# Nanobody substitutions against a DUF4280 domain-containing protein

Target, a bacterial DUF4280 domain-containing protein: MGSFILQFGCTILCPHGGVTNVVTTNSRVRVSGSFALLATDTYTITGCPFTTPAGSHPCVTIQWQNEAKRVKVSGNPVLLQTSIGLCKAADGVVQGTALITGVQTRVRGM

Starting binder, a nanobody, numbered like the target in sequence along the chain: EVQLVESGGGLVEAGGSLRLSCVASGLTSNTLMLAWFRQVPGQEREFVSHIILIFGSTYYADSVKGRFTISRDNAKNAMYLQMNELKPDDTAVYYCAARNFTNTGSGGYKAYDFWGQGTQVTVSS

Modelled complex:
Amino acid sequence: MGSFILQFGCTILCPHGGVTNVVTTNSRVRVSGSFALLATDTYTITGCPFTTPAGSHPCVTIQWQNEAKRVKVSGNPVLLQTSIGLCKAADGVVQGTALITGVQTRVRGM
Amino acid sequence: EVQLVESGGGLVEAGGSLRLSCVASGLTSNTLMLAWFRQVPGQEREFVSHIILIFGSTYYADSVKGRFTISRDNAKNAMYLQMNELKPDDTAVYYCAARNFTNTGSGGYKAYDFWGQGTQVTVSS
């Protein structure tokens, strides 16, 4: 049955409220009028306020899991609403999973 | 413009409870989250709790988890901090803060765009 494809313009946050900005290489495949997001695009988190006792430790990037197995753009899997975004600090520590909303509800993929 | 007004501070005995209110006006679709911070003189503002508006998800500092509850009433444009089992170490000026989606700052309070005037909470032993 598949899951809804994530598109440019959806909202992706780390659990601490850092906002994700996406640089996509996809200029071909659209869902609901916006380009589909690829697992291989660049996902940068800004404004994460997370701190530890040692000081500021913000999430800065996302590593994706459970991306589409069948739907690809130029060999790159698209992201689905069910994909898991691991939010990482600059030292590589995973600090939670991404919160995703604003996903279009017309187009599914596997 | 976002404006934040805190109220509900006061003097309370250890083990007691207080409920702080923050009336928030001027919120827009660019407003991402609201938070509570606190400050003891001579120290930087310390994170207490936040709520992410579009998800309703909440997060707490370890020092207050299980004792404090953040909540929101959209109809009244208000955010609350229910503080239970108060300790003398909770004595501080409590601030309401708001952060826009567009804020690229990092590191605790520096990631917030708007601040209230603060309300004093004093917990006596």

Every structure and outcome here is computed, taken from predicted complexes judged at their binding interface; nothing has been measured.

1. If H50R went into the binder's CDR2, would the complex with the target be more or less stable?

Result: Less stable, by a large predicted margin, so H50 stays. In the working design, the binder's H50 packs against H16, in a loop of the target. With R50 the model no longer settles on a reliable placement. A likely reason is that arginine is longer, charged and has no aromatic ring, so it cannot replace histidine's compact packing.

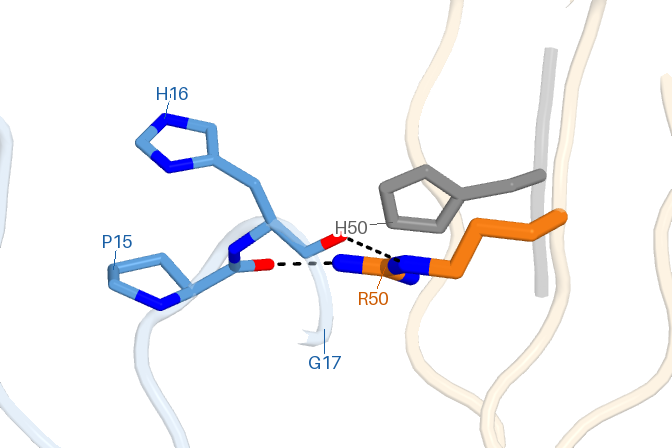
H50R in close-up, with the old side chain gray, the new one orange, and target residues P15, H16 and G17 blue. Here and below, any dashes link polar atoms that lie close in one sampled model; the text follows the consensus of the predictions, so the two can differ.

2. Rate I54D, also in CDR2: helps, hurts, or neutral?

Result: Hurts, plainly though not drastically, according to the prediction. The binder's I54 sits at the edge of the interface, making only light contact with the target's strand residues T11 and T101. D54 has no dependable modelled position there. Aspartate swaps a greasy side chain for a charged one, which probably suits this edge less well. The working design keeps I54.

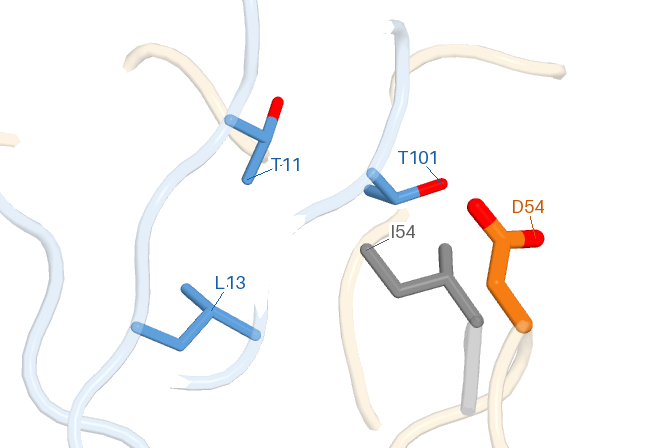
I54D in close-up, near target residues T11, L13 and T101.

3. For binding to the target, is the variant with M33A in CDR1 and T102D in CDR3 an upgrade or a downgrade?

Result: A downgrade, and a large one in the prediction; neither substitution is kept. The binder's M33 packs on G17 in a target strand, while T102 has no lasting contact with the target. In the variant, neither new residue is placed with confidence. Alanine offers far less surface than methionine, which may matter, but the added charge at 102 could also contribute, and this pair cannot separate them.

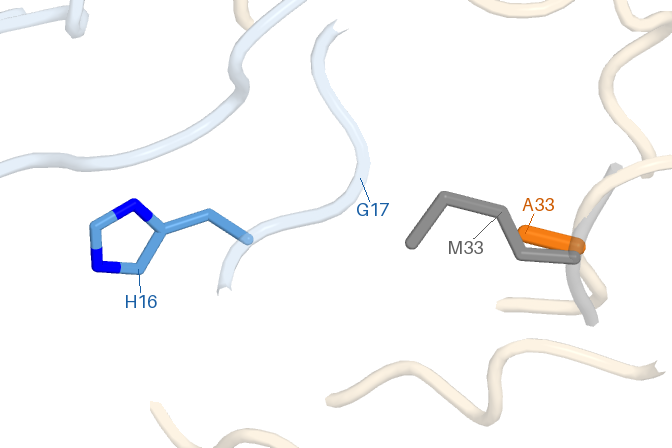
M33A in close-up, near target residues H16 and G17.

4. Would the variant with I54G in CDR2 and S106P in CDR3 bind the target weaker than the working design, or stronger?

Result: Weaker, most likely, with a large predicted drop. The binder's I54 lightly touches target T11 and T101, and its S106 lightly touches C48 and S56 in the target's loops. The model gives no trustworthy position for either replacement. Glycine removes a side chain and proline restricts the backbone, so either could be at fault. Both original residues remain.

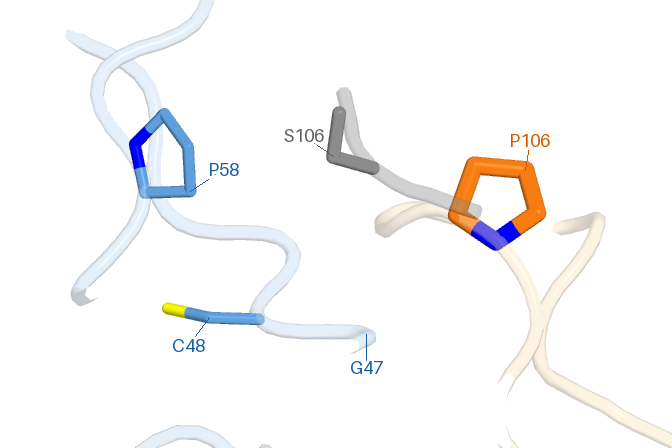
S106P in close-up, near target residues G47, C48 and P58.

5. If S106V went into CDR3, would the complex with the target be more or less stable?

Result: More stable, by a large predicted margin, and V106 joins the working design. Where the binder's S106 only grazed target C48 and S56, V106 packs on G47 and P58. The backbone of the neighboring G107 also gains a hydrogen bond with target S56, although F101 gives up its packing on T11. The probable advantage is valine's nonpolar side chain, which can bury against this loop surface better than small, polar serine.

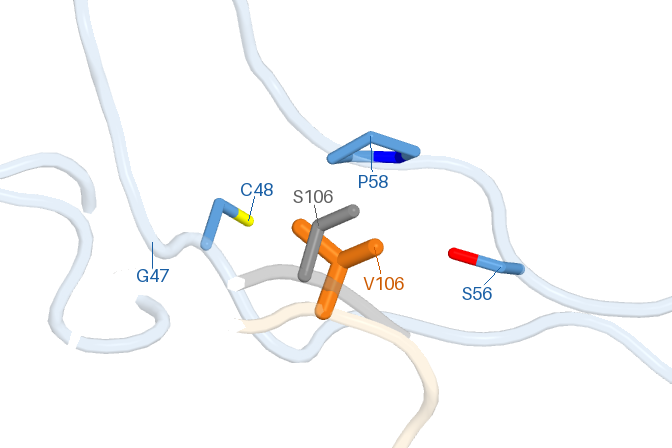
S106V in close-up, near target residues G47, C48, S56 and P58.

6. Rate F55V together with Y59H, both in CDR2: helps, hurts, or neutral?

Result: Hurts, and the predicted loss is large, so F55 and Y59 stay. The binder's F55 covers a patch of target strand residues: L13, L99, I100 and T101. V55 keeps only the packing on T101. Y59 packs on target H16 and F50, and H59 keeps H16 but loses F50. Both new side chains are smaller, which probably leaves target surface uncovered, though the two effects are not separated.

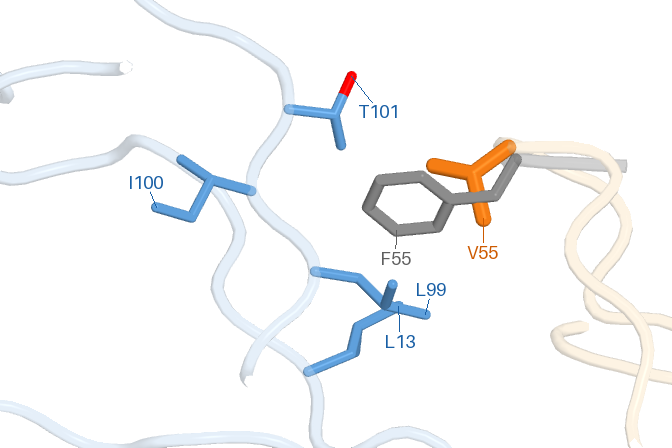
F55V in close-up, near target residues L13, L99, I100 and T101.

7. For binding to the target, is the H50L variant an upgrade or a downgrade?

Result: A downgrade, again a large one by prediction. In the working design, the side chain of the binder's H50 hydrogen-bonds to the backbone of target P15 and packs on H16. L50 has no reliable modelled placement. Leucine can pack but cannot form a side-chain hydrogen bond, a plausible cause of the loss. H50 is retained.

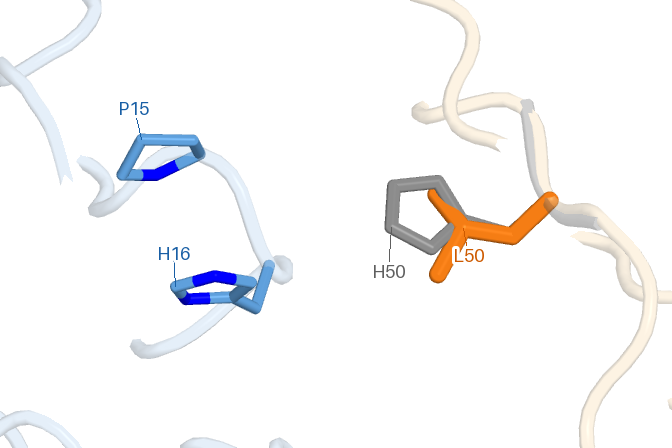
H50L in close-up, laid onto the earlier design's pose, near target residues P15 and H16.

8. Would the variant with F55E in CDR2 and G108W in CDR3 bind the target weaker than the working design, or stronger?

Result: Weaker, most likely, and by a wide predicted margin. The binder's F55 packs across target L13, L99, I100 and T101, while G108 forms a backbone-to-backbone hydrogen bond with P49 in a target loop. Neither replacement is positioned with confidence. Glutamate brings charge to a largely greasy patch and tryptophan brings bulk where there was no side chain; either may be responsible. The working design is unchanged.

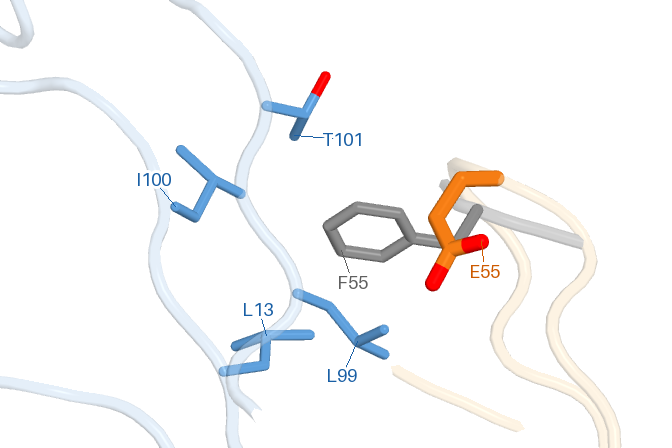
F55E in close-up, laid onto the earlier design's pose, near target residues L13, L99, I100 and T101.

9. If L32F in CDR1 and N103S in CDR3 went into the binder, would the complex with the target be more or less stable?

Result: Less stable, with a large predicted loss, and both are dropped. The binder's L32 packs on target G17, but F32 finds no lasting contact. Residue 103 goes from a light touch on G47 to none. Elsewhere, F101 gains packing on target L13 and V19, while R99 and V106 lose theirs on G47 and T104 loses T46. The larger phenylalanine may fit poorly beside G17, but the pair leaves this open.

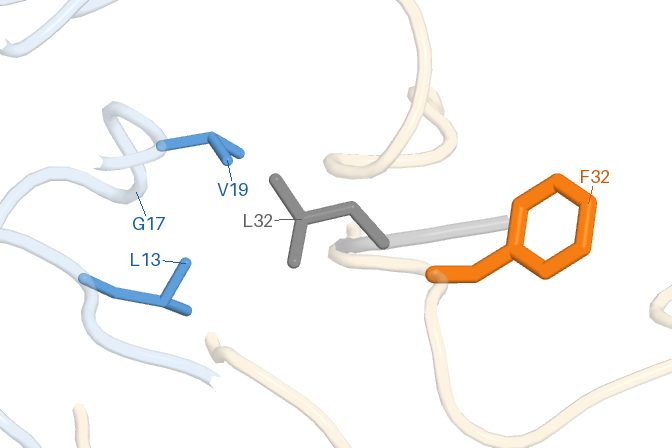
L32F in close-up, near target residues L13, G17 and V19.

10. Rate Y59R in CDR2 together with V106N in CDR3: helps, hurts, or neutral?

Result: Hurts, with a large predicted penalty, so Y59 and V106 stay. R59 packs on target P15 and H16 but loses the packing that Y59 had on F50. The side chain of N106 gains a hydrogen bond to the backbone of G47 and still packs on P58. G107 trades its backbone hydrogen bond with S56 for one with the backbone of C48, and L32 loses G17. New polar contacts do not rescue the variant, perhaps because it gives up nonpolar and aromatic packing.

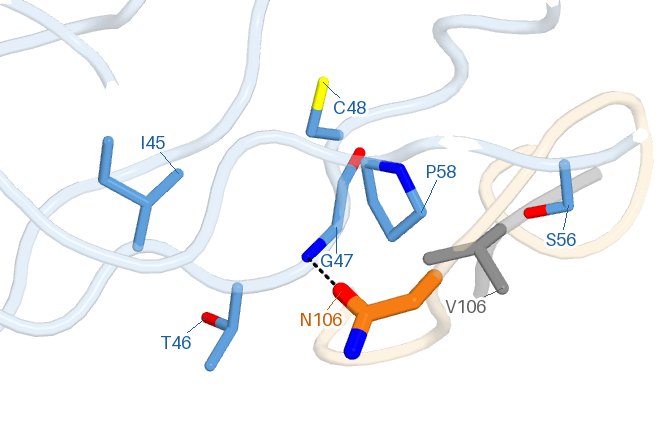
V106N in close-up, near target residues I45, T46, G47, C48, S56 and P58.

11. For binding to the target, is the variant with Y59R in CDR2 and V106W in CDR3 an upgrade or a downgrade?

Result: A downgrade, and a large one in the prediction. R59 again packs on target P15 and H16 without reaching F50. W106 holds on to P58 but loses G47, and the hydrogen bond between G107's backbone and S56 disappears. Tryptophan is nonpolar enough but much larger than valine, so size may be the difficulty at 106; the shared Y59R prevents a firm verdict. The working design keeps Y59 and V106.

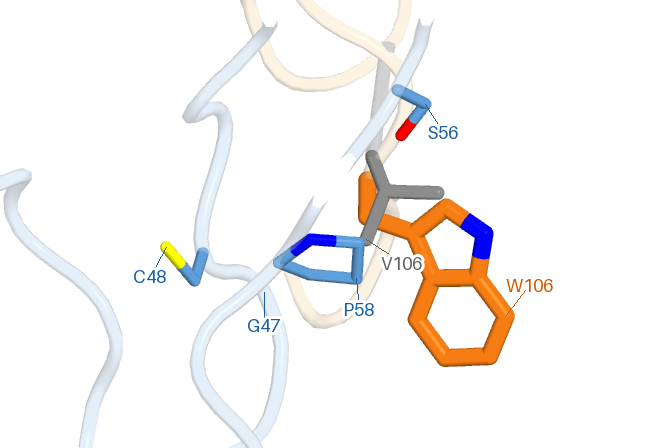
V106W in close-up, near target residues G47, C48, S56 and P58.

12. Would the variant with L32F in CDR1 and G105H in CDR3 bind the target weaker than the working design, or stronger?

Result: Weaker, most likely, by a large predicted margin. The binder's L32 packs on target G17, and G105 sits lightly near G47 and C48. The model cannot place either F32 or H105 dependably. Both substitutions add a bulky ring, which may crowd the interface, but their shares cannot be told apart. L32 and G105 remain.

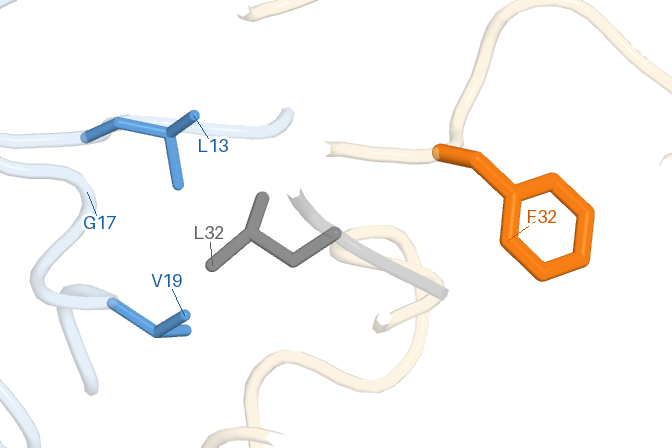
L32F in close-up, near target residues L13, G17 and V19.

13. If N103S and G105K, both in CDR3, went into the binder, would the complex with the target be more or less stable?

Result: More stable, a plain predicted gain, and S103 and K105 are carried forward together. The contacts do not explain it: residue 103 still only brushes target G47, residue 105 still only brushes G47 and C48, and the hydrogen bond between G107's backbone and S56 is even lost. The cause stays open, as does each substitution's share.

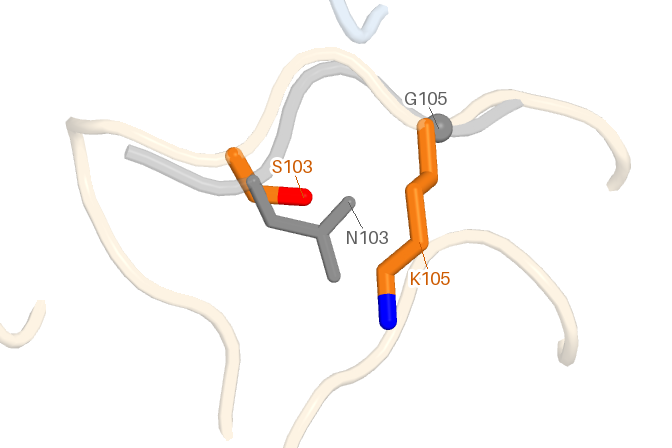
G105K and N103S in close-up, with no target residue close enough to be drawn.

14. Rate F101L in CDR3: helps, hurts, or neutral?

Result: Hurts, with a large predicted loss, so F101 stays. The listed contacts barely change, since both side chains lightly touch target T11, L13 and V19. Contacts alone therefore do not account for the drop. Losing phenylalanine's aromatic ring is one possible reason.

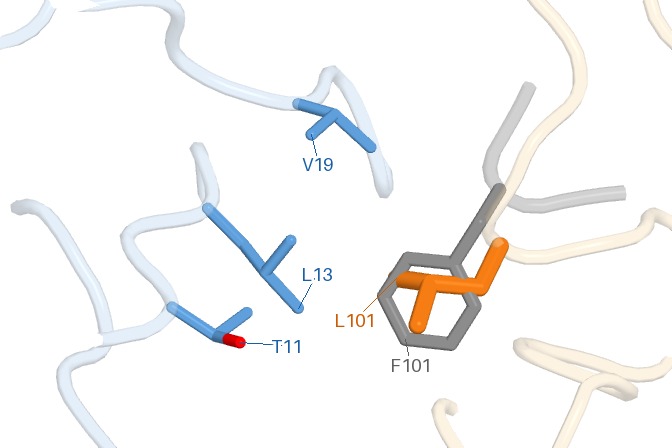
F101L in close-up, near target residues T11, L13 and V19.

15. For binding to the target, is the K105M variant, again in CDR3, an upgrade or a downgrade?

Result: A downgrade, and a large one by prediction; K105 is kept. The binder's K105 lightly touches target G47 and C48, and M105 keeps only the touch on G47. So slight a change hardly explains the size of the loss. Methionine lacks lysine's positive charge, which may matter here beyond direct contact.

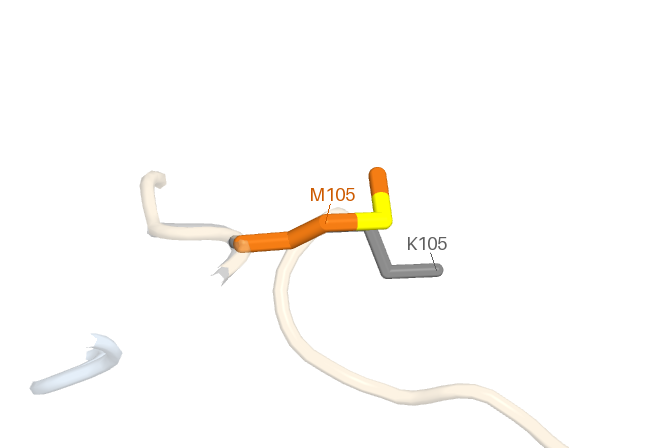
K105M in close-up, with no target residue close enough to be drawn.

16. Would the variant with S103N and Y109E, both in CDR3, bind the target weaker than the working design, or stronger?

Result: Weaker, most likely, with a large predicted drop. The binder's S103 only grazes target G47, and Y109 has no steady contact with the target. Neither N103 nor E109 gets a confident position. Glutamate replaces an aromatic ring with a negative charge, which might disturb the loop, but the pair does not isolate it. S103 and Y109 stay.

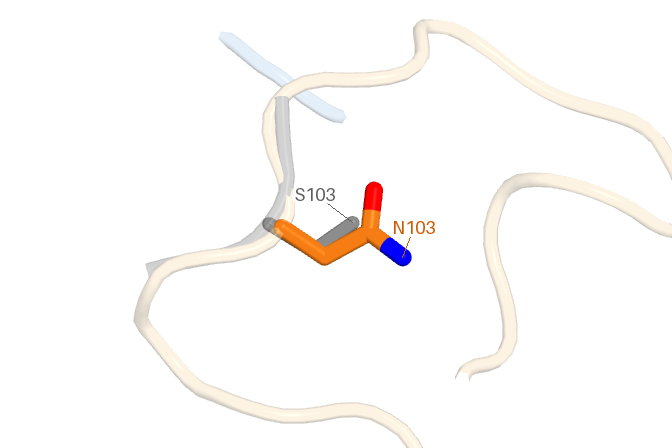
S103N in close-up, laid onto the earlier design's pose, with no target residue close enough to be drawn.

17. If L32N in CDR1 and N100G in CDR3 went into the binder, would the complex with the target be more or less stable?

Result: More stable, a plain predicted improvement, and N32 and G100 enter the working design. L32 packed on target G17; the side chain of N32 instead hydrogen-bonds to that residue's backbone. Residue 100 has no steady target contact before or after. Nearby, M33 gains packing on H16, I52 on G17 and F101 on L13. Asparagine's polar side chain probably suits the exposed backbone, though N100G may also contribute.

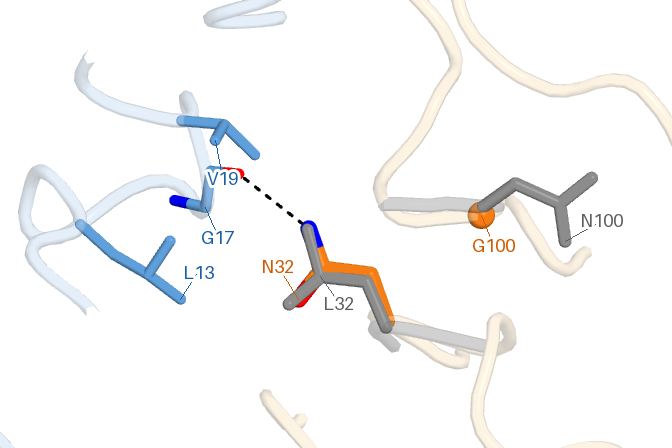
L32N and N100G in close-up, near target residues L13, G17 and V19.

18. Rate G107H in CDR3: helps, hurts, or neutral?

Result: Hurts, by a large predicted margin, and G107 remains. The binder's G107 lies lightly against target P49, T51 and S56. H107 has no dependable modelled placement. Histidine puts a sizeable ring where glycine has no side chain, so crowding is a reasonable suspicion.

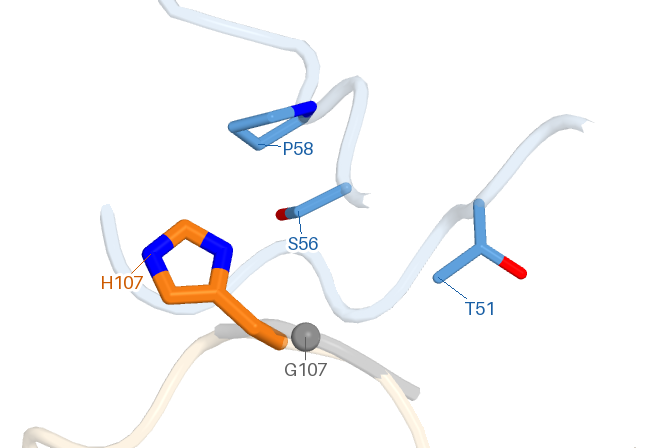
G107H in close-up, laid onto the earlier design's pose, near target residues T51, S56 and P58.

19. For binding to the target, is the variant with I52F in CDR2 and Y112F in CDR3 an upgrade or a downgrade?

Result: A downgrade, and a large one in the prediction; neither is kept. The binder's I52 packs on target G17, and Y112 lightly touches P49. Neither phenylalanine is placed reliably. At 52 the new side chain is larger, and at 112 a hydroxyl is lost; either change could be the harmful one.

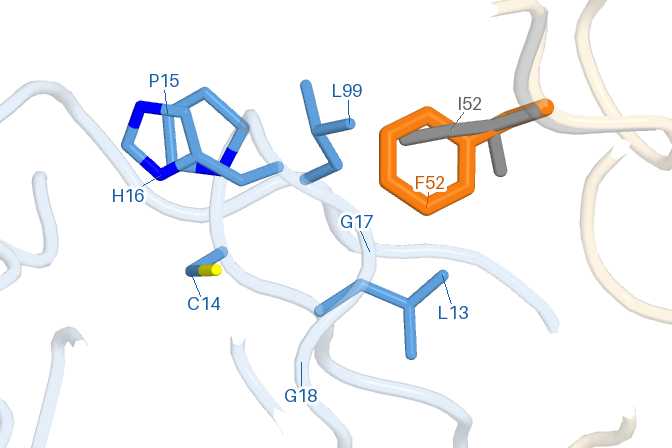
I52F in close-up, laid onto the earlier design's pose, near target residues L13, C14, P15, H16, G17, G18 and L99.

The best design overall is the one standing after variant 17, predicted to be far better than the start. It carries L32N, N100G, N103S, G105K and S106V: EVQLVESGGGLVEAGGSLRLSCVASGLTSNTNMLAWFRQVPGQEREFVSHIILIFGSTYYADSVKGRFTISRDNAKNAMYLQMNELKPDDTAVYYCAARGFTSTKVGGYKAYDFWGQGTQVTVSS

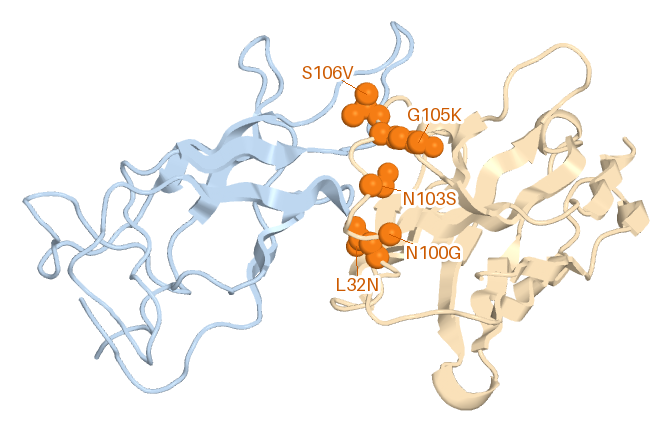
The whole final complex, with the target pale blue, the binder pale orange, and side chains that differ from the start shown as orange spheres.

What this target wants from a binder

The predictions favor a broad aromatic side chain at 55, over target L13, L99, I100 and T101, and tyrosine at 59, against H16 and F50. Replacements at both positions fail, though only in pairs. Histidine at 50 has firmer support: arginine and leucine each fail alone beside P15 and H16.

Near target G17, the predictions favor keeping M33 and I52, and asparagine at 32, whose gain arrives together with N100G. Phenylalanine at 32 fails in both of its pairings.

In CDR3, a compact nonpolar residue at 106 is the clearest gain, packing on target G47 and P58. Phenylalanine at 101 and lysine at 105 are also worth keeping, since the single substitutions F101L and K105M do badly, even if contacts do not say why. Glycine is favored at 107 and, less certainly, at 108, where the backbone pairs with P49.

What to avoid, on these predictions, is negative charge at 54 and probably at 55, and a bulky side chain at 107. Adding a polar contact is no guarantee either: N106 gains a hydrogen bond in a variant that still loses badly.